# Side-chain swaps in a nanobody against a NIPSNAP domain

A surface that mixes aromatic, aliphatic and charged side chains poses a chemical problem: a binder must cover the nonpolar parts without burying charges unpaired. The site examined here, on the helices and strands of a bacterial NIPSNAP domain-containing protein, is such a surface. Structures and outcomes alike come from computation, with no assay behind them.

Target sequence: MDWGLHERKEGAMIVELRTYRLKAGCCEAFLEAFRAKSMPAHAEIGMKIAGPWVSLEEPDTFFFMRGFPDMESREPMKAKFYEGELWKRELEAQLMPMIVSYEVVLVEMREDGVKWT

Starting nanobody: QVQLVESGGGSVQAGGSLRLSCVASGDVLRLQVMGWFRQAPGKEREGVAALNTFPGSKYYADSVKGRFTVSLDNAKNTVYLQMNSLKPEDTALYYCAAGKGFNISFWDEEYAQYWGQGTQVTVSA

This is the structural model for those sequences.
């Protein structure tokens, strides 16, 4: 039994661990648009989302995970969203002005290790 | 850890062109913005141009708009600064910098986590 190869090939995915710091007072408005528009558009493209989660320690700060089947699919799938009409015509102008900064950490994880939405 | 190495500096006559390159190595996937600062002798360091690595939105200082172009080659982890129509006022030590993402409406040192050692650009009249 080759448990290493079997485990490596099943359920592995690439995940972005994302942290967003928003301008004071913007978290509610940002997350309203994120849940209503960003998340459904990501799902339609096939990107998996976990979260969002609001920081208990820092105001106007939230986190989420964005999952991809592999590294090669990451850039093309992101391009479908950011080059799409929803982003270009609506979300970029609405969301980007609220952002102070964001950080991304890439990890490999098992798909069943997180409850995706 | 990330290392940034600049190249492409040199001397050129006013009106000329130079292309700066900055190669990133190490934990490059954490980089969300890359760009360029410059510091002329006796002056404060200033942001010149930057882009977020995705979706690729760009910033330019007013003094360089229309003359400089920042671009990124993700496959090579390399950011470029194409500098055209150079002026003596562009003479400076040019630094590559990279770090966390932000609304790309300006380019300030607070967003830079990593710095190169700089490459000299000299523009003679």
């Amino acid at each position: 039994m080759d448990w290493g190869l079997h485990e490596r090939k099943e359920g592995a995915m690439i995940v972005e661990l994302r942290t967003y710091r928003l301008k004071a007072g913007c978290c509610e408005a940002f997350l309203e648009a994120f849940r209503a528009k960003s998340m459904p558009a990501h799902a339609e493209i096939g990107m998996k989302i976990a979260g969002p989660w609001v920081s208990l320690e820092e105001p106007d700060t939230f986190f989420f995970m964005r999952g991809f089947p592999d590294m090669e699919s990451r850039e093309p799938m992101k391009a479908k969203f950011y080059e799409g009409e929803l982003w270009k015509r609506e979300l970029e102008a609405q969301l980007m002005p609220m952002i102070v900064s964001y950080e991304v950490v890439l990890v490999e994880m098992r798909e069943d290790g997180v409850k995706w939405t | 850890q990330v290392q940034l190495v600049e190249s492409g500096g040199g001397s050129v006559q006013a009106g000329g062109s130079l292309r700066l390159s900055c190669v990133a190595s190490g934990d490059v996937l954490r980089l969300q913005v890359m760009g360029w600062f410059r510091q002329a002798p006796g002056k404060e360091r200033e942001g010149v141009a930057a882009l977020n690595t995705f979706p690729g939105s760009k910033y330019y200082a007013d003094s360089v708009k229309g003359r400089f172009t920042v671009s990124l080659d993700n496959a090579k982890n390399t950011v470029y600064l194409q500098m055209n129509s150079l002026k003596p006022e562009d003479t400076a030590l040019y630094y590559c910098a990279a770090g966390k993402g932000f609304n790309i409406s300006f380019w300030d040192e607070e967003y830079a986590q990593y710095w190169g050692q700089g490459t000299q650009v000299t523009v003679s009249a």

Residues are numbered sequentially along each chain, not by an antibody scheme. Initially, the binder's Q32 in CDR1 rests on target V104. In CDR2, F54 lies against target K78, A79 and Y82, and P55 also meets Y82. Each variant is made from, and compared with, the best design so far.

## G101→L and F102→N

The binder's G101 and F102, in CDR3, only graze the target, G101 at Y102 and F102 at V100, S101 and Y102. With both swaps, we see looser predicted binding. The variant has no reliable pose, so neither swap can be singled out, and the starting design stays.

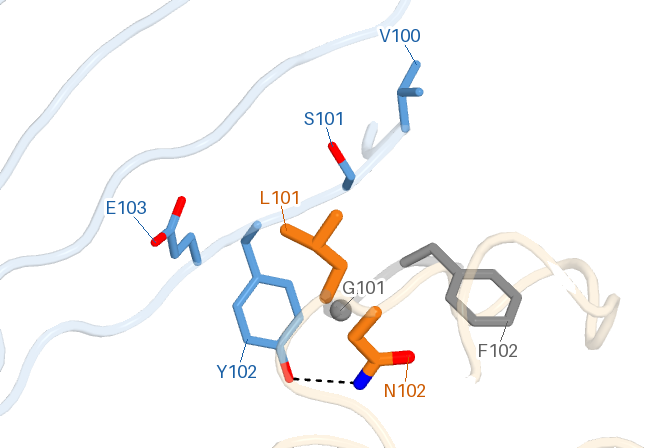
G101→L and F102→N near target V100, S101, Y102 and E103, with old side chains gray, new ones orange and target residues blue. The close-ups each come from a single predicted structure, whose polar contacts are dashed; the text follows the consensus of the predictions, so the two can differ.

## I104→Y

The binder's I104, also in CDR3, makes no lasting target contact. Applied to this binder, I104→Y is predicted to be detrimental to binding. The pose becomes uncertain, which the contacts do not explain, and isoleucine is retained.

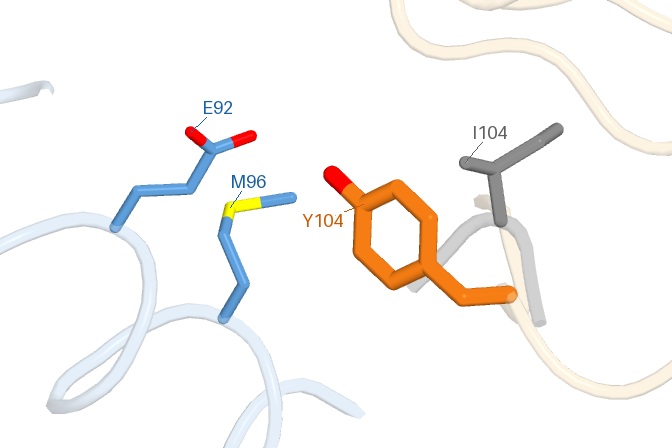
I104→Y laid onto the earlier design's pose, with target E92 and M96.

## G56→R

G56 in the binder's CDR2 has no consistent partner on the target. The model's verdict on G56→R is improved binding. Arginine forms salt bridges with target E75 and E83, probably because its long, positive side chain can reach these helical acids. Hydrogen bonds also appear from the binder's F54 backbone to target Y102, from S57 to target E92, and from framework N74 to target E75. R56 is carried forward.

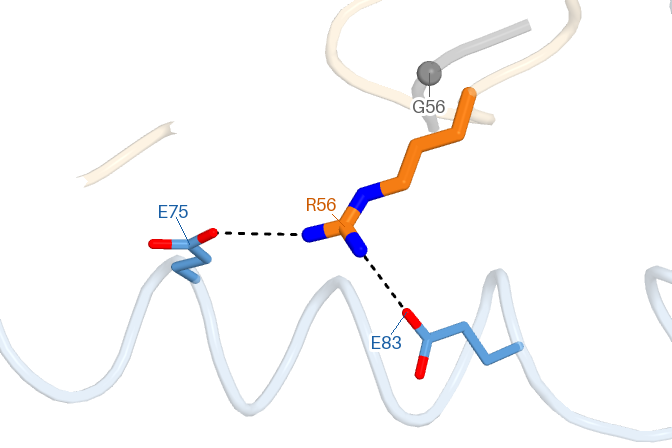
G56→R with target E75 and E83.

## P55→F beside F54

The binder's P55 now sits against target Y82, W87 and M96. If we introduce P55→F, predicted binding is much looser. No dependable pose emerges. Phenylalanine is chemically suited to such a nonpolar patch, but may not fit while the binder's F54 occupies the adjacent surface. Proline stays.

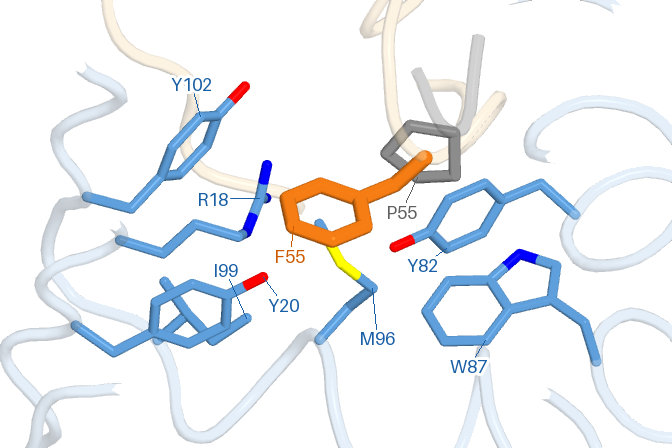
P55→F with target R18, Y20, Y82, W87, M96, I99 and Y102.

## G101→S and N103→Y

In the best design so far, G101 shares a backbone-to-backbone hydrogen bond with target Y102, and the binder's N103 leans on target I99. Together, G101→S and N103→Y are predicted to harm binding. The variant cannot be placed with confidence and is dropped. Added bulk may disturb CDR3's close approach, though either swap could be responsible.

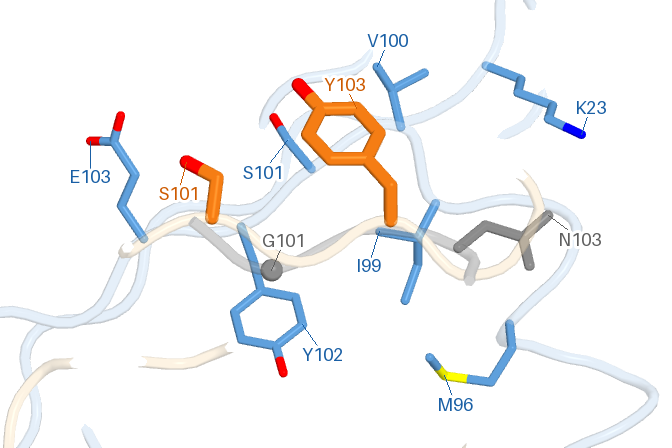
G101→S and N103→Y with target K23, M96 and I99 through E103.

## F54→E

The binder's F54 covers target E75, K78, A79 and Y82, and its backbone hydrogen-bonds to target Y102. The computed result for F54→E is severely impaired binding. The pose is unresolved. In this loop, with proline next door, glutamate apparently cannot make up for the lost ring packing, so F54 remains.

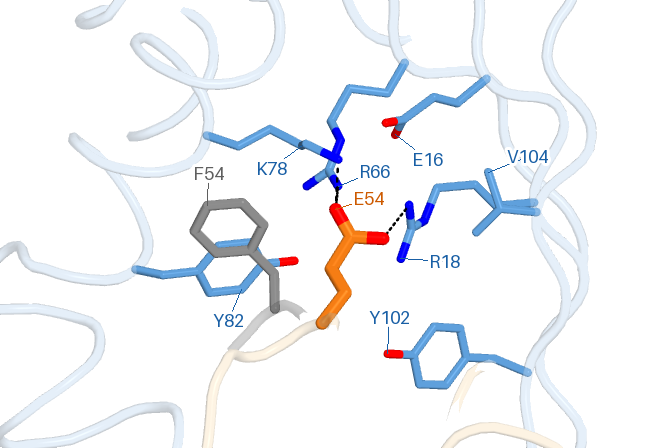
F54→E with target E16, R18, R66, K78, Y82, Y102 and V104.

## F54→V and P55→L

These swaps put aliphatic side chains at both binder positions that flank target Y82: F54, on the E75–Y82 stretch of helix, and P55, which also touches target W87 and M96. With both in place, we see far looser predicted binding. No trustworthy pose remains, and the pair is discarded. Nonpolar character alone seems insufficient, although the two effects cannot be separated.

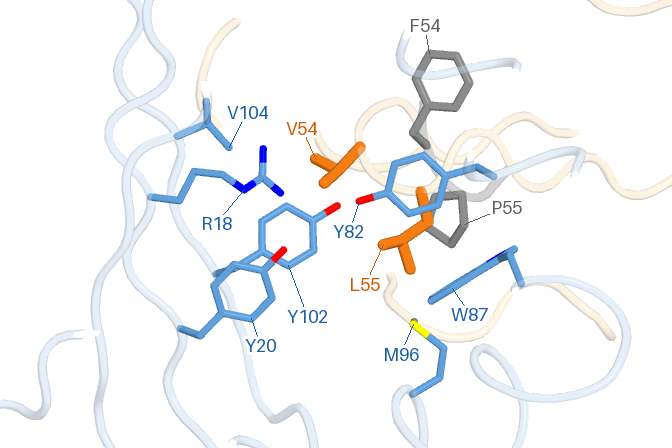
F54→V and P55→L with target R18, Y20, Y82, W87, M96, Y102 and V104.

## F54→W

This swap enlarges the binder's ring on target E75, K78, A79 and Y82. F54→W is predicted to be beneficial for binding. Tryptophan keeps those contacts and the backbone bond to target Y102, extends to E83, and hydrogen-bonds to E75. The broader ring and its NH donor probably outweigh the loss of the salt bridge between binder R56 and target E83. W54 joins R56 in the best design so far.

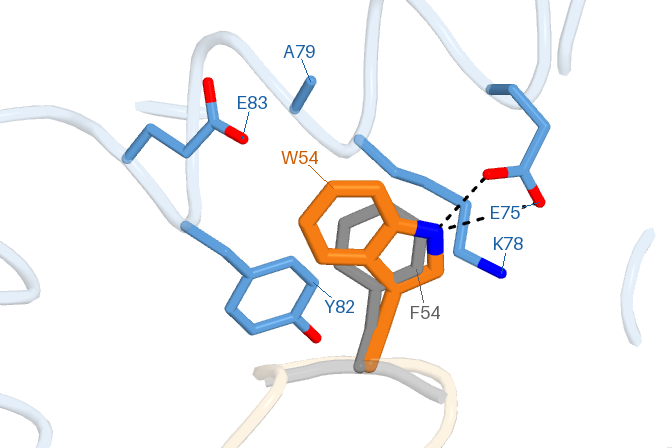
F54→W with target E75, K78, A79, Y82 and E83.

## P55→F beside W54

The binder's P55 still contacts target Y82, W87 and M96, but its neighbor is now tryptophan. For P55→F in this setting, the model gives strongly impaired binding. Again the pose is unsettled, suggesting that adjacent rings at 54 and 55 are hard to accommodate. The swap is not kept.

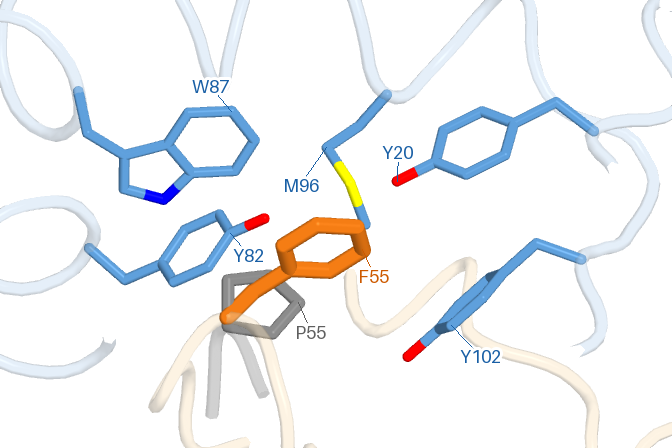
P55→F with target Y20, Y82, W87, M96 and Y102.

## N103→H

The binder's N103 now hydrogen-bonds to the backbone of target I99, in a loop. If we introduce N103→H, predicted binding loosens. Histidine loses that bond and merely brushes target V100. The smaller amide probably suits the backbone's geometry better, and asparagine stays.

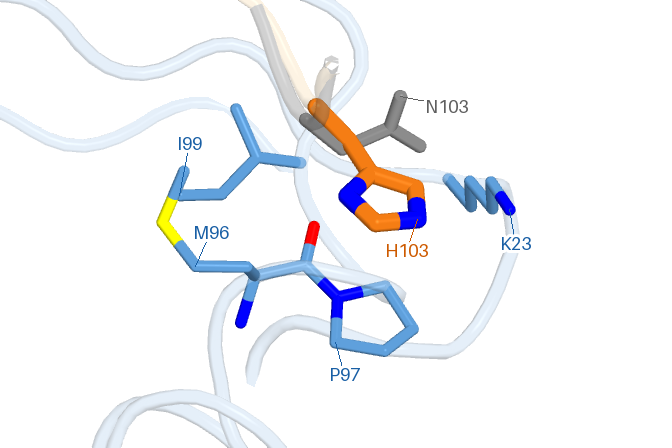
N103→H with target K23, M96, P97 and I99.

## P55→L and N103→F

The binder's P55 rests on target Y82, W87 and M96, while its N103 bonds to the target's I99 backbone. This pair of swaps is predicted to be highly detrimental to binding. The variant lacks a credible pose and is set aside. Phenylalanine cannot supply the amide's hydrogen bond, but leucine may contribute to the loss too.

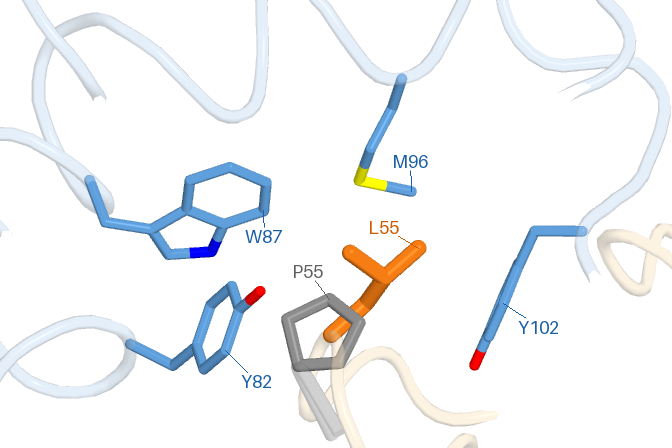
P55→L with target Y82, W87, M96 and Y102.

## W54→E and P55→F

The binder's W54 spans target E75, K78, A79, Y82 and E83, with hydrogen bonds to E75 and Y102. P55 touches target Y82, W87 and M96. The computed outcome for W54→E with P55→F is improved binding.

The pose shifts. E54 forms salt bridges with target R18, R66 and K78 and packs against Y82, despite the like charge of nearby target E16. F55 settles among target Y20, Y82, W87, M96, I99 and Y102, and its backbone hydrogen-bonds to W87. Binder R56 regains target E83, and Q32 trades packing on target V104 for a hydrogen bond to the Y102 backbone. In CDR3, K100 leaves target E103 and G101 loses its bond to target Y102.

E54 and F55 each lower predicted binding sharply when introduced alone, so the gain belongs to the pair. Plausibly, removing the ring at 54 lets F55 enter the nonpolar pocket, while the shifted pose secures glutamate among the basic residues. Both are carried forward.

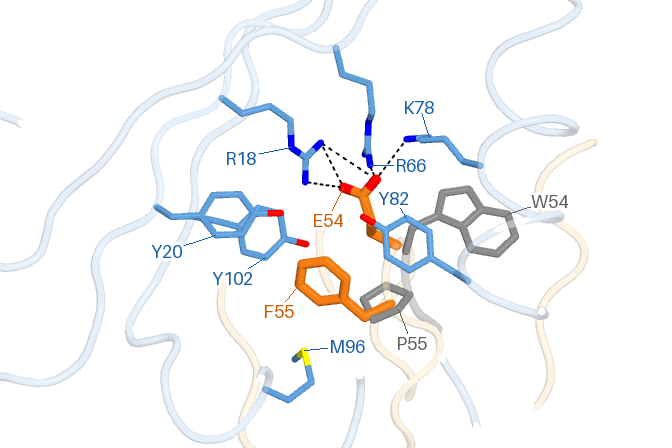
W54→E and P55→F with target R18, Y20, R66, K78, Y82, M96 and Y102.

## F55→L and R56→K

The binder's F55 occupies the pocket lined by target Y20, Y82, W87, M96, I99 and Y102, and R56 pairs with target E83. With F55→L and R56→K, we see much looser predicted binding. Leucine loses target Y20, I99 and the backbone bond to W87, while lysine touches E83 without a salt bridge. A new hydrogen bond from binder E54 to target Y102 does not compensate. Either shorter side chain may be the cause, and neither is kept.

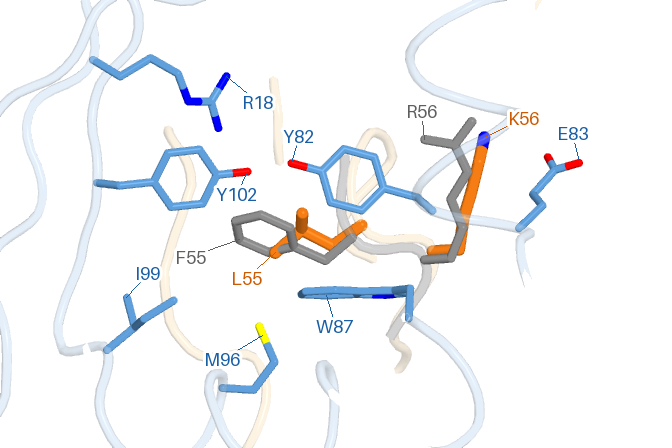
F55→L and R56→K with target R18, Y82, E83, W87, M96, I99 and Y102.

## R56→V

Here only R56, the binder's salt-bridge partner for target E83, changes. R56→V is predicted to be very detrimental to binding. Valine, short and uncharged, makes only glancing contact with target Y82. The lost ion pair is the likely reason, and arginine stays.

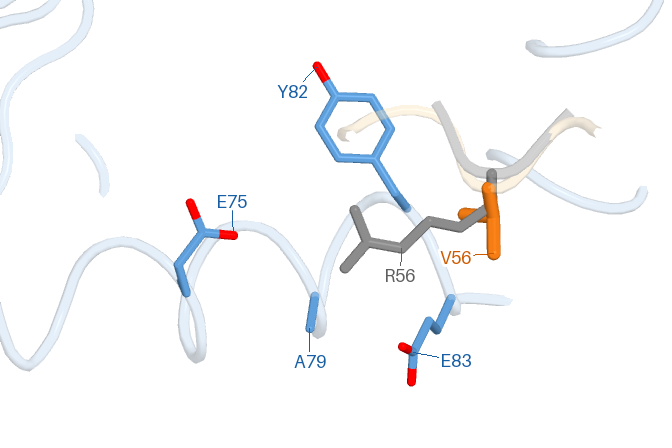
R56→V with target E75, A79, Y82 and E83.

## E54→Y

The binder's E54 pairs with target R18, R66 and K78 and lies against Y82, close to E16. For E54→Y, the model gives greatly impaired binding. No firm pose is found. Tyrosine removes the negative charge and again puts a ring beside F55, and both probably matter. Glutamate is retained.

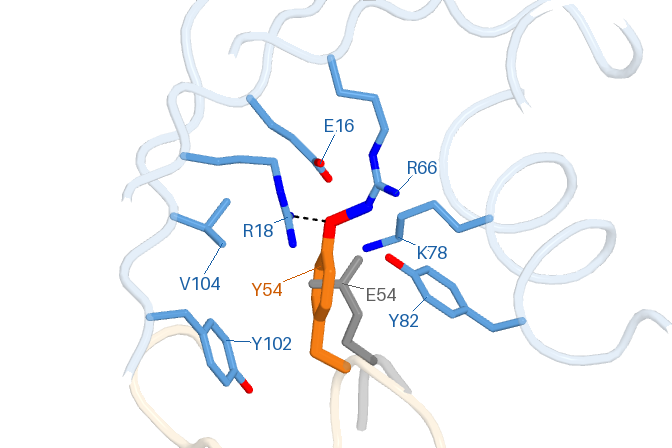
E54→Y with target E16, R18, R66, K78, Y82, Y102 and V104.

## The resulting design

The best design overall carries F54→E, P55→F and G56→R. Its predicted binding is far better than that of the start, and the modelled interface is moderately confident.

Final nanobody: QVQLVESGGGSVQAGGSLRLSCVASGDVLRLQVMGWFRQAPGKEREGVAALNTEFRSKYYADSVKGRFTVSLDNAKNTVYLQMNSLKPEDTALYYCAAGKGFNISFWDEEYAQYWGQGTQVTVSA

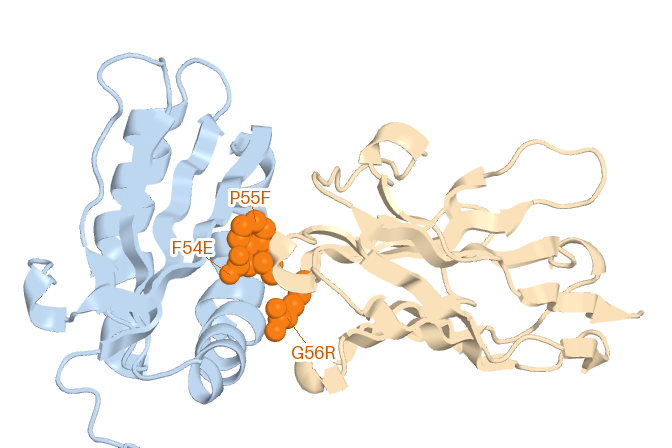
The whole final complex, with the target pale blue, the binder pale orange and side chains that differ from the start as orange spheres.

## What the predictions favor

CDR2 carries the interface with an acid, a ring and a base in a row. The predictions favor glutamate at binder position 54 for target R18, R66 and K78, phenylalanine at 55 for the pocket around target Y82, W87 and M96, and arginine at 56 for target E83. The first two belong together; with proline at 55, tryptophan is instead the best residue tried at 54. Polar side chains provide supporting hydrogen bonds: binder Q32 and N52 to target Y102, S57 to target E92, and N74 to target E75.

The predictions argue against rings at both 54 and 55, glutamate at 54 beside proline, and a short nonpolar residue at 56. Every variant with leucine at 55 or an altered CDR3 also fares worse, though most of these carry more than one swap.